Tuning a nanobody against a Pseudonocardia three-helix bundle

A phenylalanine on one of the target's helices sits at the center of this binding site, with isoleucines beside it and charged residues around the rim. The target is a three-helix bundle dimerization domain-containing protein from Pseudonocardia, possibly just one domain of it, and the binder is a 123-residue nanobody. All structures and binding effects here are model predictions, not experimental findings.

Target sequence: MTQTTHQSAFDDAEDRQVAEQLRDTEARLLDQYDGRAGVTADQVTQVIASVRDRFADARIRSFLPILVERATRQELDA

Starting nanobody: QVQLQESGGGLVQAGDSLRLSCAASGRPISDLIMGWFRQAPGKEREFVAASSLSDYYADSVKGRFTISRNNAKNTVYLQMNSLKPEDTAVYYCVAADPADLNISVFNEKNFYWGQGTQVTVSS

Predicted complex (target, then binder):
């Protein structure tokens, strides 16, 4: 089990959809920063985890992949 | 402050296409996350699509609906193809300010919402 509490908590179709979109978003972020000077895959993964924790209580969960993508890029591009 | 006005709803038959428009004022949509939610009578509001750095879709509409923007007109669109009776709902345009991503609590109070446009798909 490589996933955090967000993955293990999903029980219905909407939550499974959000989990799948989050995994897709993480994969795209890792790909987008692959080979970028000064950014490692471990750093990308750590920032994604920190951002996901920031939004752990988001009430509009369907927006979570969008929030994670935007906030992760803001931190990595800073 | 952002004001959103949806248009383009109506009564169509199953299999038809329809394009919804959402005209925004107050701020350029190029600065915002734009999206669509829908609510059928007696049901909870559900996510349909959003346009940010990537486009996101609910599984129920993926492959049939397309979100797009025209920044010059400050308008976002939802192209709805292969409509089904299950798509019958009031469709709401939404906007979110990316600056609010720095707030430790983010929820639907941070969204701007339009008034909605009715889409009815008959069999």
């Amino acid at each position: 089990m490589t996933q955090t509490t967000h993955q293990s908590a999903f029980d219905d179709a909407e939550d499974r959809q959000v989990a799948e979109q989050l995994r897709d978003t993480e994969a795209r972020l890792l790909d987008q920063y692959d080979g970028r000077a000064g950014v490692t895959a471990d750093q990308v993964t750590q920032v994604i985890a920190s951002v996901r924790d920031r939004f752990a209580d988001a009430r509009i969960r369907s927006f979570l992949p969008i929030l994670v993508e935007r906030a992760t890029r803001q931190e990595l591009d800073a | 402050q952002v004001q959103l006005q949806e248009s383009g709803g109506g009564l169509v038959q199953a299999g038809d296409s329809l394009r919804l428009s959402c005209a925004a004022s107050g701020r350029p949509i190029s600065d915002l996350i734009m999206g669509w939610f829908r609510q059928a009578p007696g049901k909870e509001r559900e996510f349909v699509a959003a346009s940010s750095l990537s486009d996101y879709y609910a599984d129920s509409v993926k492959g049939r609906f397309t979100i797009s923007r025209n920044n010059a007109k400050n308008t976002v669109y939802l192209q709805m193809n292969s409509l089904k009776p299950e798509d019958t709902a009031v469709y709401y345009c939404v906007a979110a300010d990316p600056a609010d991503l720095n707030i430790s609590v983010f929820n639907e109070k941070n969204f701007y919402w339009g008034q909605g446009t009715q889409v009815t798909v008959s069999s």

Numbering is sequential along each chain. At the start, the nanobody surrounds the target's Phe63 with Ile33, Phe37, Phe47, Ala50 and Phe111. Its CDR2 loop reaches the target's Glu69 and Arg70, while CDR3 lies against Phe55, Arg59 and Ile60. Each mutant is made from, and compared with, the best design so far, called the baseline.

1. What happens when N107D+F111D puts two aspartates into CDR3? The mutant scores far below the baseline. The binder's Asn107 originally rests on the target's Arg59, and Phe111 on Ile60 and Phe63, but the mutant cannot be placed reliably. Trading a ring for a charge on a hydrophobic patch is a likely cost, though the two mutations cannot be separated.

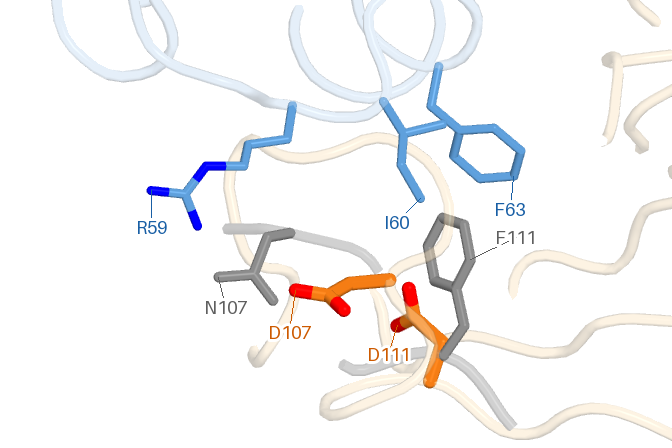
N107D+F111D is laid onto the earlier pose near the target's Arg59, Ile60 and Phe63, with old side chains gray, new ones orange and target residues blue. Here and below, any dashes link polar atoms that lie close in one sampled model; the text goes by what most predictions agree on, which may be fewer bonds.

2. How does S104Q+E108I, also in CDR3, compare? Predicted affinity is about unchanged, and the baseline stays. The binder's Ile108 leans on the target's Ile60 as the glutamate did, and Gln104 gives up the serine's faint touch on Arg54. A more hydrophobic neighbor for Ile60 brings no evident gain in this pairing.

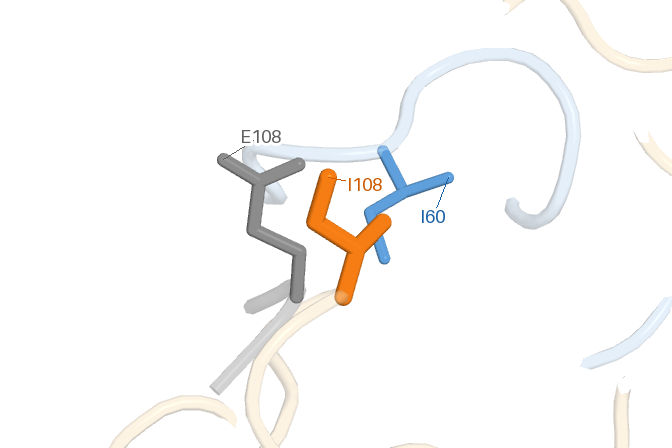
E108I is shown with the target's Ile60.

3. What about S54A+S104D, which replaces a serine in each of CDR2 and CDR3? Predicted affinity falls. The binder's Ser54 had hydrogen-bonded to the target's Glu69, while Ser104 only grazed Arg54. Alanine lacks the hydroxyl for that bond, a plausible explanation, but the mutant yields no dependable pose to check.

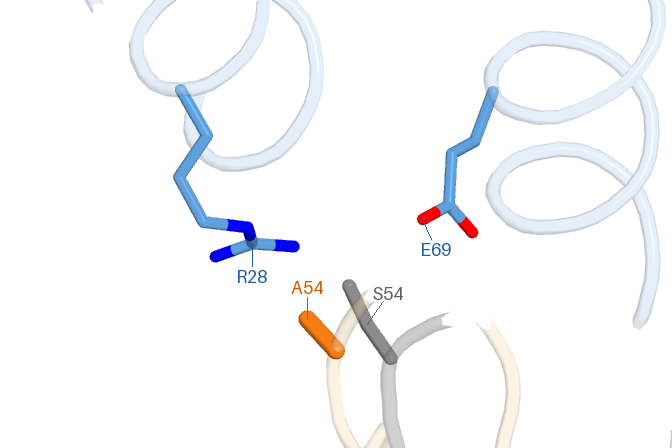
S54A is shown with the target's Arg28 and Glu69.

4. Where does S52V+F111Y land? It scores far below the baseline. Valine removes the CDR2 hydroxyl that bonded to the target's Arg70, and tyrosine adds a hydroxyl to the ring that covered Ile60 and Phe63. Either could be a polarity mismatch, and the pose is too uncertain to say which.

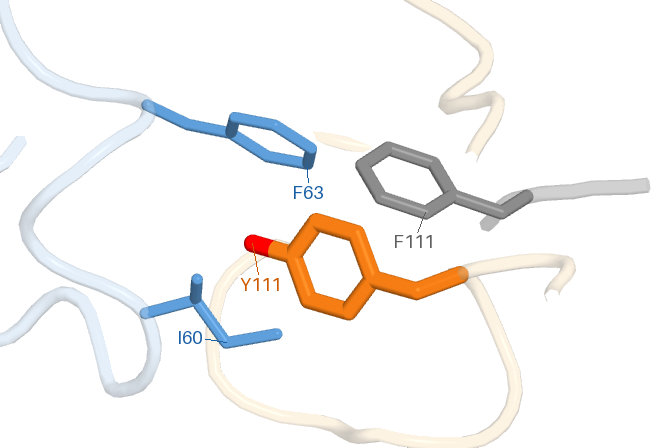
F111Y is shown with the target's Ile60 and Phe63.

5. What does S52D+F106L do to CDR2 and CDR3? Predicted affinity rises, and this mutant becomes the baseline. The binder's Asp52 turns the hydrogen bond with the target's Arg70 into a salt bridge and also touches Ile66. Leu106 gives up the phenylalanine's packing on the target's Phe55 and Leu67 but forms a backbone-to-backbone hydrogen bond with Arg59. Both charge pairing and a better-seated loop may contribute.

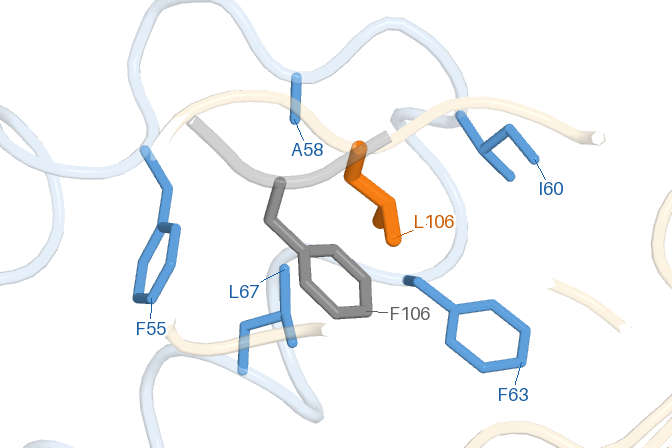
F106L is shown with the target's Phe55, Ala58, Ile60, Phe63 and Leu67.

6. Does N102P+N107S in CDR3 make a difference? The mutant scores level with the baseline and is set aside. The binder's Ser107 meets the target's Arg59 just as asparagine did, and Pro102 loses only glancing contact with Phe55 and Gln74. Neither amide seems essential.

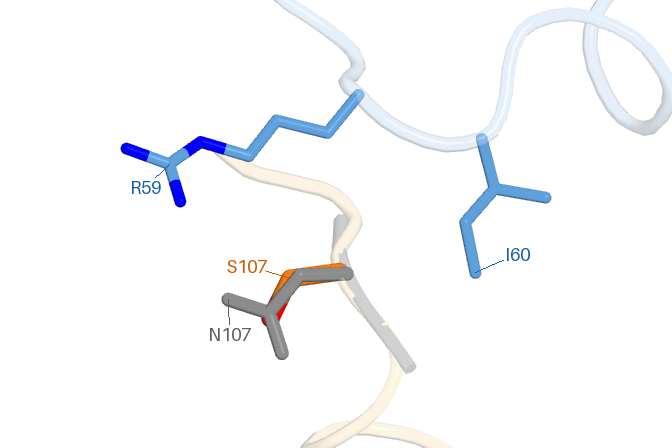
N107S is shown with the target's Arg59 and Ile60.

7. How does CDR2 respond to Y56N+D59E? Predicted affinity drops. The binder's Tyr56 had hydrogen-bonded to the target's Thr25, Arg28, Glu69 and the Pro65 backbone while lying on Pro65 and Ile66. Asparagine, probably too short to span this site, keeps only the Ile66 contact. The binder's Glu59 also lacks the backbone hydrogen bond that Asp59 made with the target's Gln17, so the cost may be shared.

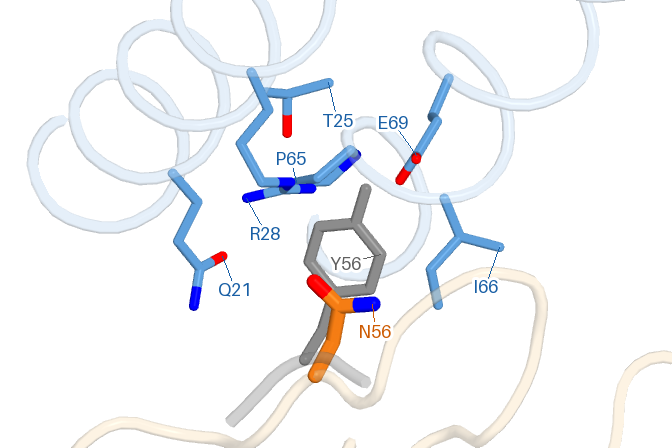
Y56N is shown with the target's Gln21, Thr25, Arg28, Pro65, Ile66 and Glu69.

8. And Y57S+N102T, which changes the next tyrosine along and a CDR3 residue? Predicted affinity holds steady, so the baseline stands. The binder's position 57 bonds to the target's Gln21 through its backbone, which serine can do equally well. Thr102 makes no lasting contact, but the asparagine had little to lose.

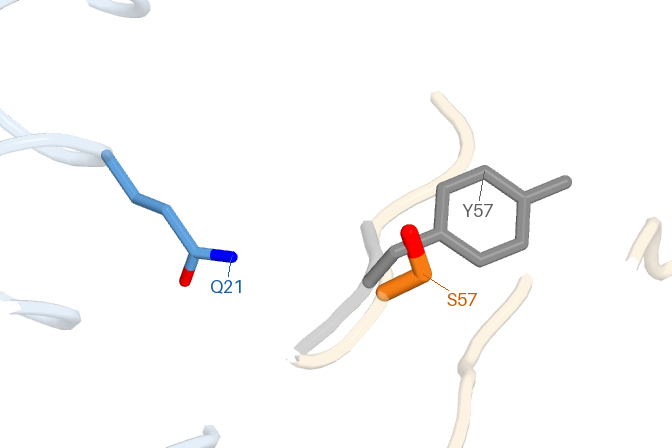
Y57S is shown with the target's Gln21.

9. What follows from D52Q+S104F, in CDR2 and CDR3? This mutant scores below the baseline. The binder's Gln52 still touches the target's Ile66 and hydrogen-bonds to Arg70, but a neutral amide cannot make the salt bridge. Nearby, the binder's Ser54 loses a hydrogen bond to the target's Arg28, while Phe104 finds no steady partner. The missing charge is the likelier cause.

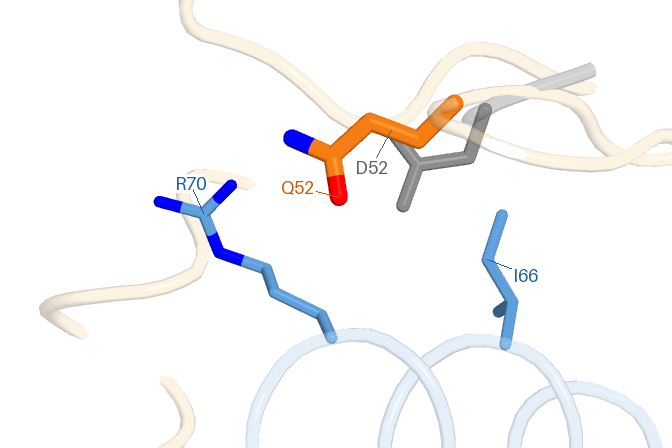
D52Q is shown with the target's Ile66 and Arg70.

10. How does Y56R+S104A fare? Predicted affinity falls. The binder's Arg56 forms a salt bridge with the target's Glu69 and keeps the Thr25 bond and the packing on Pro65 and Ile66. However, it loses the bonds to the target's Arg28 and Pro65 backbone and brings a positive charge close to Arg28. Ala104 has no stable contact. A neutral tyrosine seems better suited to sitting between opposite charges.

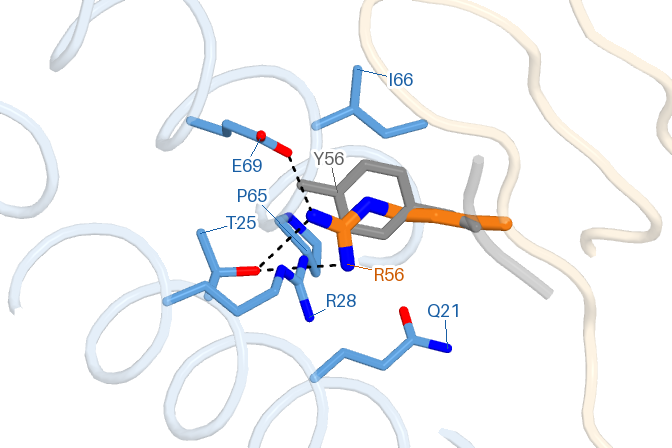
Y56R is shown with the target's Gln21, Thr25, Arg28, Pro65, Ile66 and Glu69.

11. What comes of enlarging two CDR3 residues with A96L+P98Y? The mutant scores above the baseline and replaces it. The binder's Leu96 just reaches the target's Leu67, where alanine made no steady contact, and Tyr98 takes over the proline's place against Arg70. The larger side chains may fill the interface more completely, though neither is tested alone.

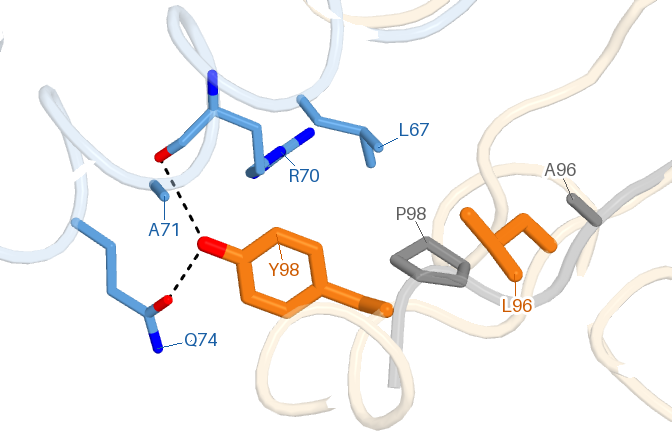
A96L+P98Y is shown with the target's Leu67, Arg70, Ala71 and Gln74.

12. What is the effect of Y57F+F111S, in CDR2 and CDR3? Predicted affinity declines. The binder's Phe57 keeps the backbone bond to the target's Gln21, but Ser111 leaves Phe63 and only brushes Ile60. The binder's Leu106 also loses its backbone bond to the target's Arg59. Since position 57 tolerated serine earlier, the lost hydrophobic bulk at 111 is the probable cause.

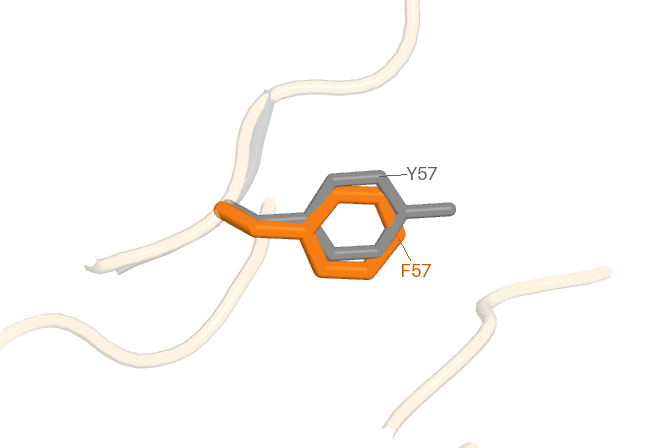
Y57F is shown with no target residue close enough to be drawn.

13. How about S54L+V105N, in the same two loops? The mutant scores far below the baseline. The binder's Ser54 had hydrogen-bonded to the target's Arg28 and Glu69, whereas leucine merely rests on Arg28. Asn105 trades light contact with the target's Asp57 and Arg59 for light contact with Arg54. As with alanine at 54, leaving charged groups without their hydroxyl partner may be the main cost.

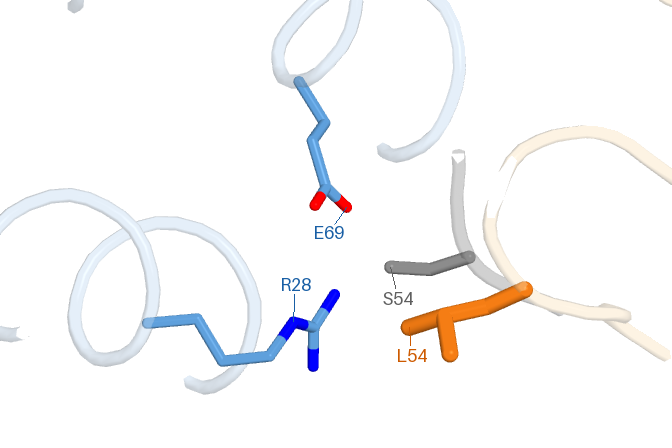
S54L is shown with the target's Arg28 and Glu69.

14. What does L53V+D100L bring to CDR2 and CDR3? Predicted affinity rises, making this the baseline. The binder's Val53 stays against the target's Glu69 and Arg73 but leaves Arg70, and position 100 has no steady contact before or after. These contacts do not explain the gain. It may be indirect, since the binder's Leu96, Tyr98 and Val105 now settle on the target's Phe63, Ala71 and Arg59, respectively.

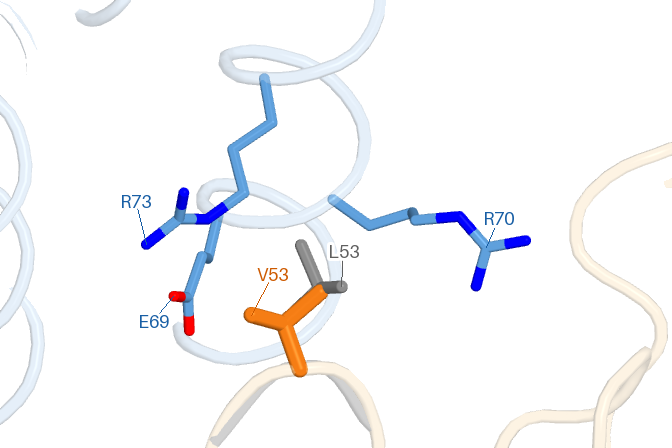
L53V is shown with the target's Glu69, Arg70 and Arg73.

15. Where does N107S+F111L in CDR3 come out? It scores about even with the baseline, which is kept. The binder's Ser107 again meets the target's Arg59, and Leu111 holds on to Ile60 while losing Phe63. This suggests that a sizable nonpolar side chain at 111 matters more than the ring itself.

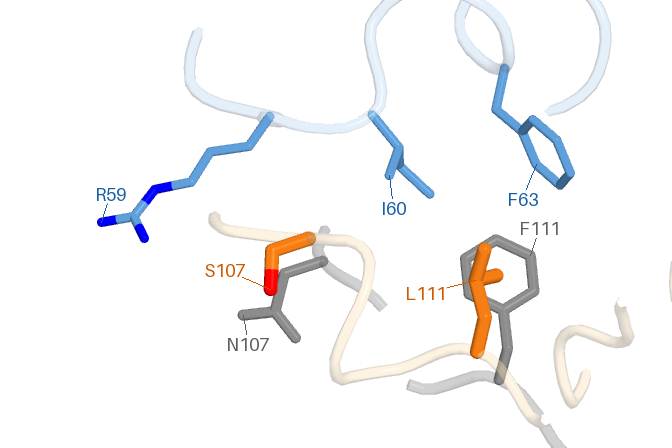
N107S+F111L is shown with the target's Arg59, Ile60 and Phe63.

16. What does V105P+N110D change in CDR3? Predicted affinity is essentially the same, and the mutant is not adopted. The binder's Pro105 rests on the target's Asp57 where valine rested on Arg59, apparently an even exchange. Position 110 stays out of steady contact with either side chain.

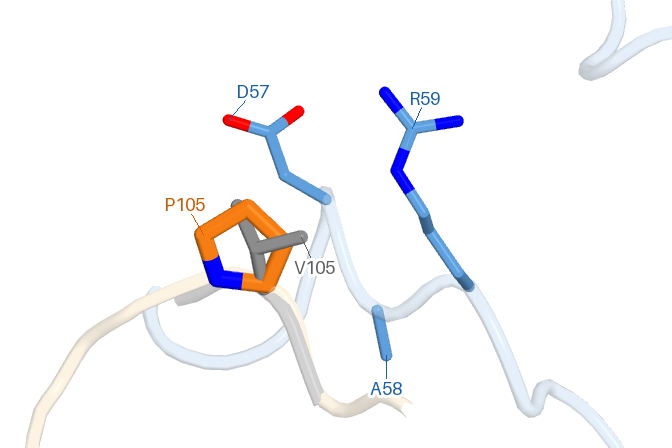
V105P is shown with the target's Asp57, Ala58 and Arg59.

The best design is mutant 14, which carries S52D+L53V+A96L+P98Y+D100L+F106L. It scores far above the starting nanobody, and its modelled interface is confident.

Final nanobody: QVQLQESGGGLVQAGDSLRLSCAASGRPISDLIMGWFRQAPGKEREFVAASDVSDYYADSVKGRFTISRNNAKNTVYLQMNSLKPEDTAVYYCVALDYALLNISVLNEKNFYWGQGTQVTVSS

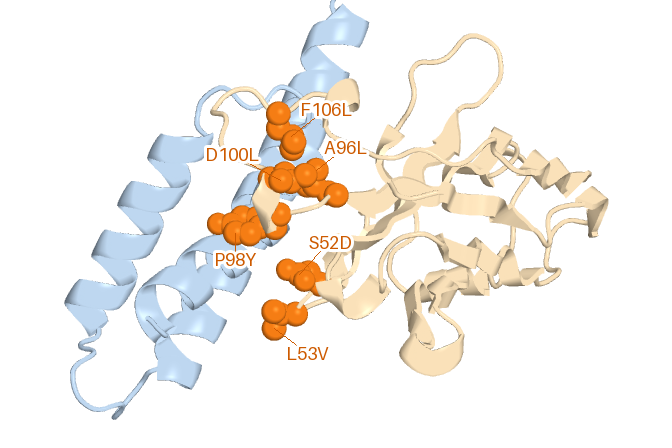
The whole final complex shows the target in pale blue and the binder in pale orange, with side chains that differ from the start as orange spheres.

What does this target want from a binder? The predictions favor nonpolar cover over its Ile60, Phe63 and Ile66, supplied by binder residues Ile33, Phe37, Phe47, Ala50, Leu96 and a phenylalanine or leucine at 111. At the charged rim, they favor aspartate at binder position 52 against the target's Arg70, with serine at 54 and tyrosine at 56 bonding to its Arg28 and Glu69. In CDR3, the favored design lays Tyr98 across the target's Leu67, Arg70 and Ala71, and pairs the Leu106 backbone with that of the target's Arg59 and Ile60. Binder positions 57, 102, 107 and 108 accept some substitutions with little predicted change.

The predictions argue against polar or charged groups at binder position 111, nonpolar side chains at 52 or 54, and a short or positively charged residue at 56. Because every mutant carries two mutations, these preferences remain inferences.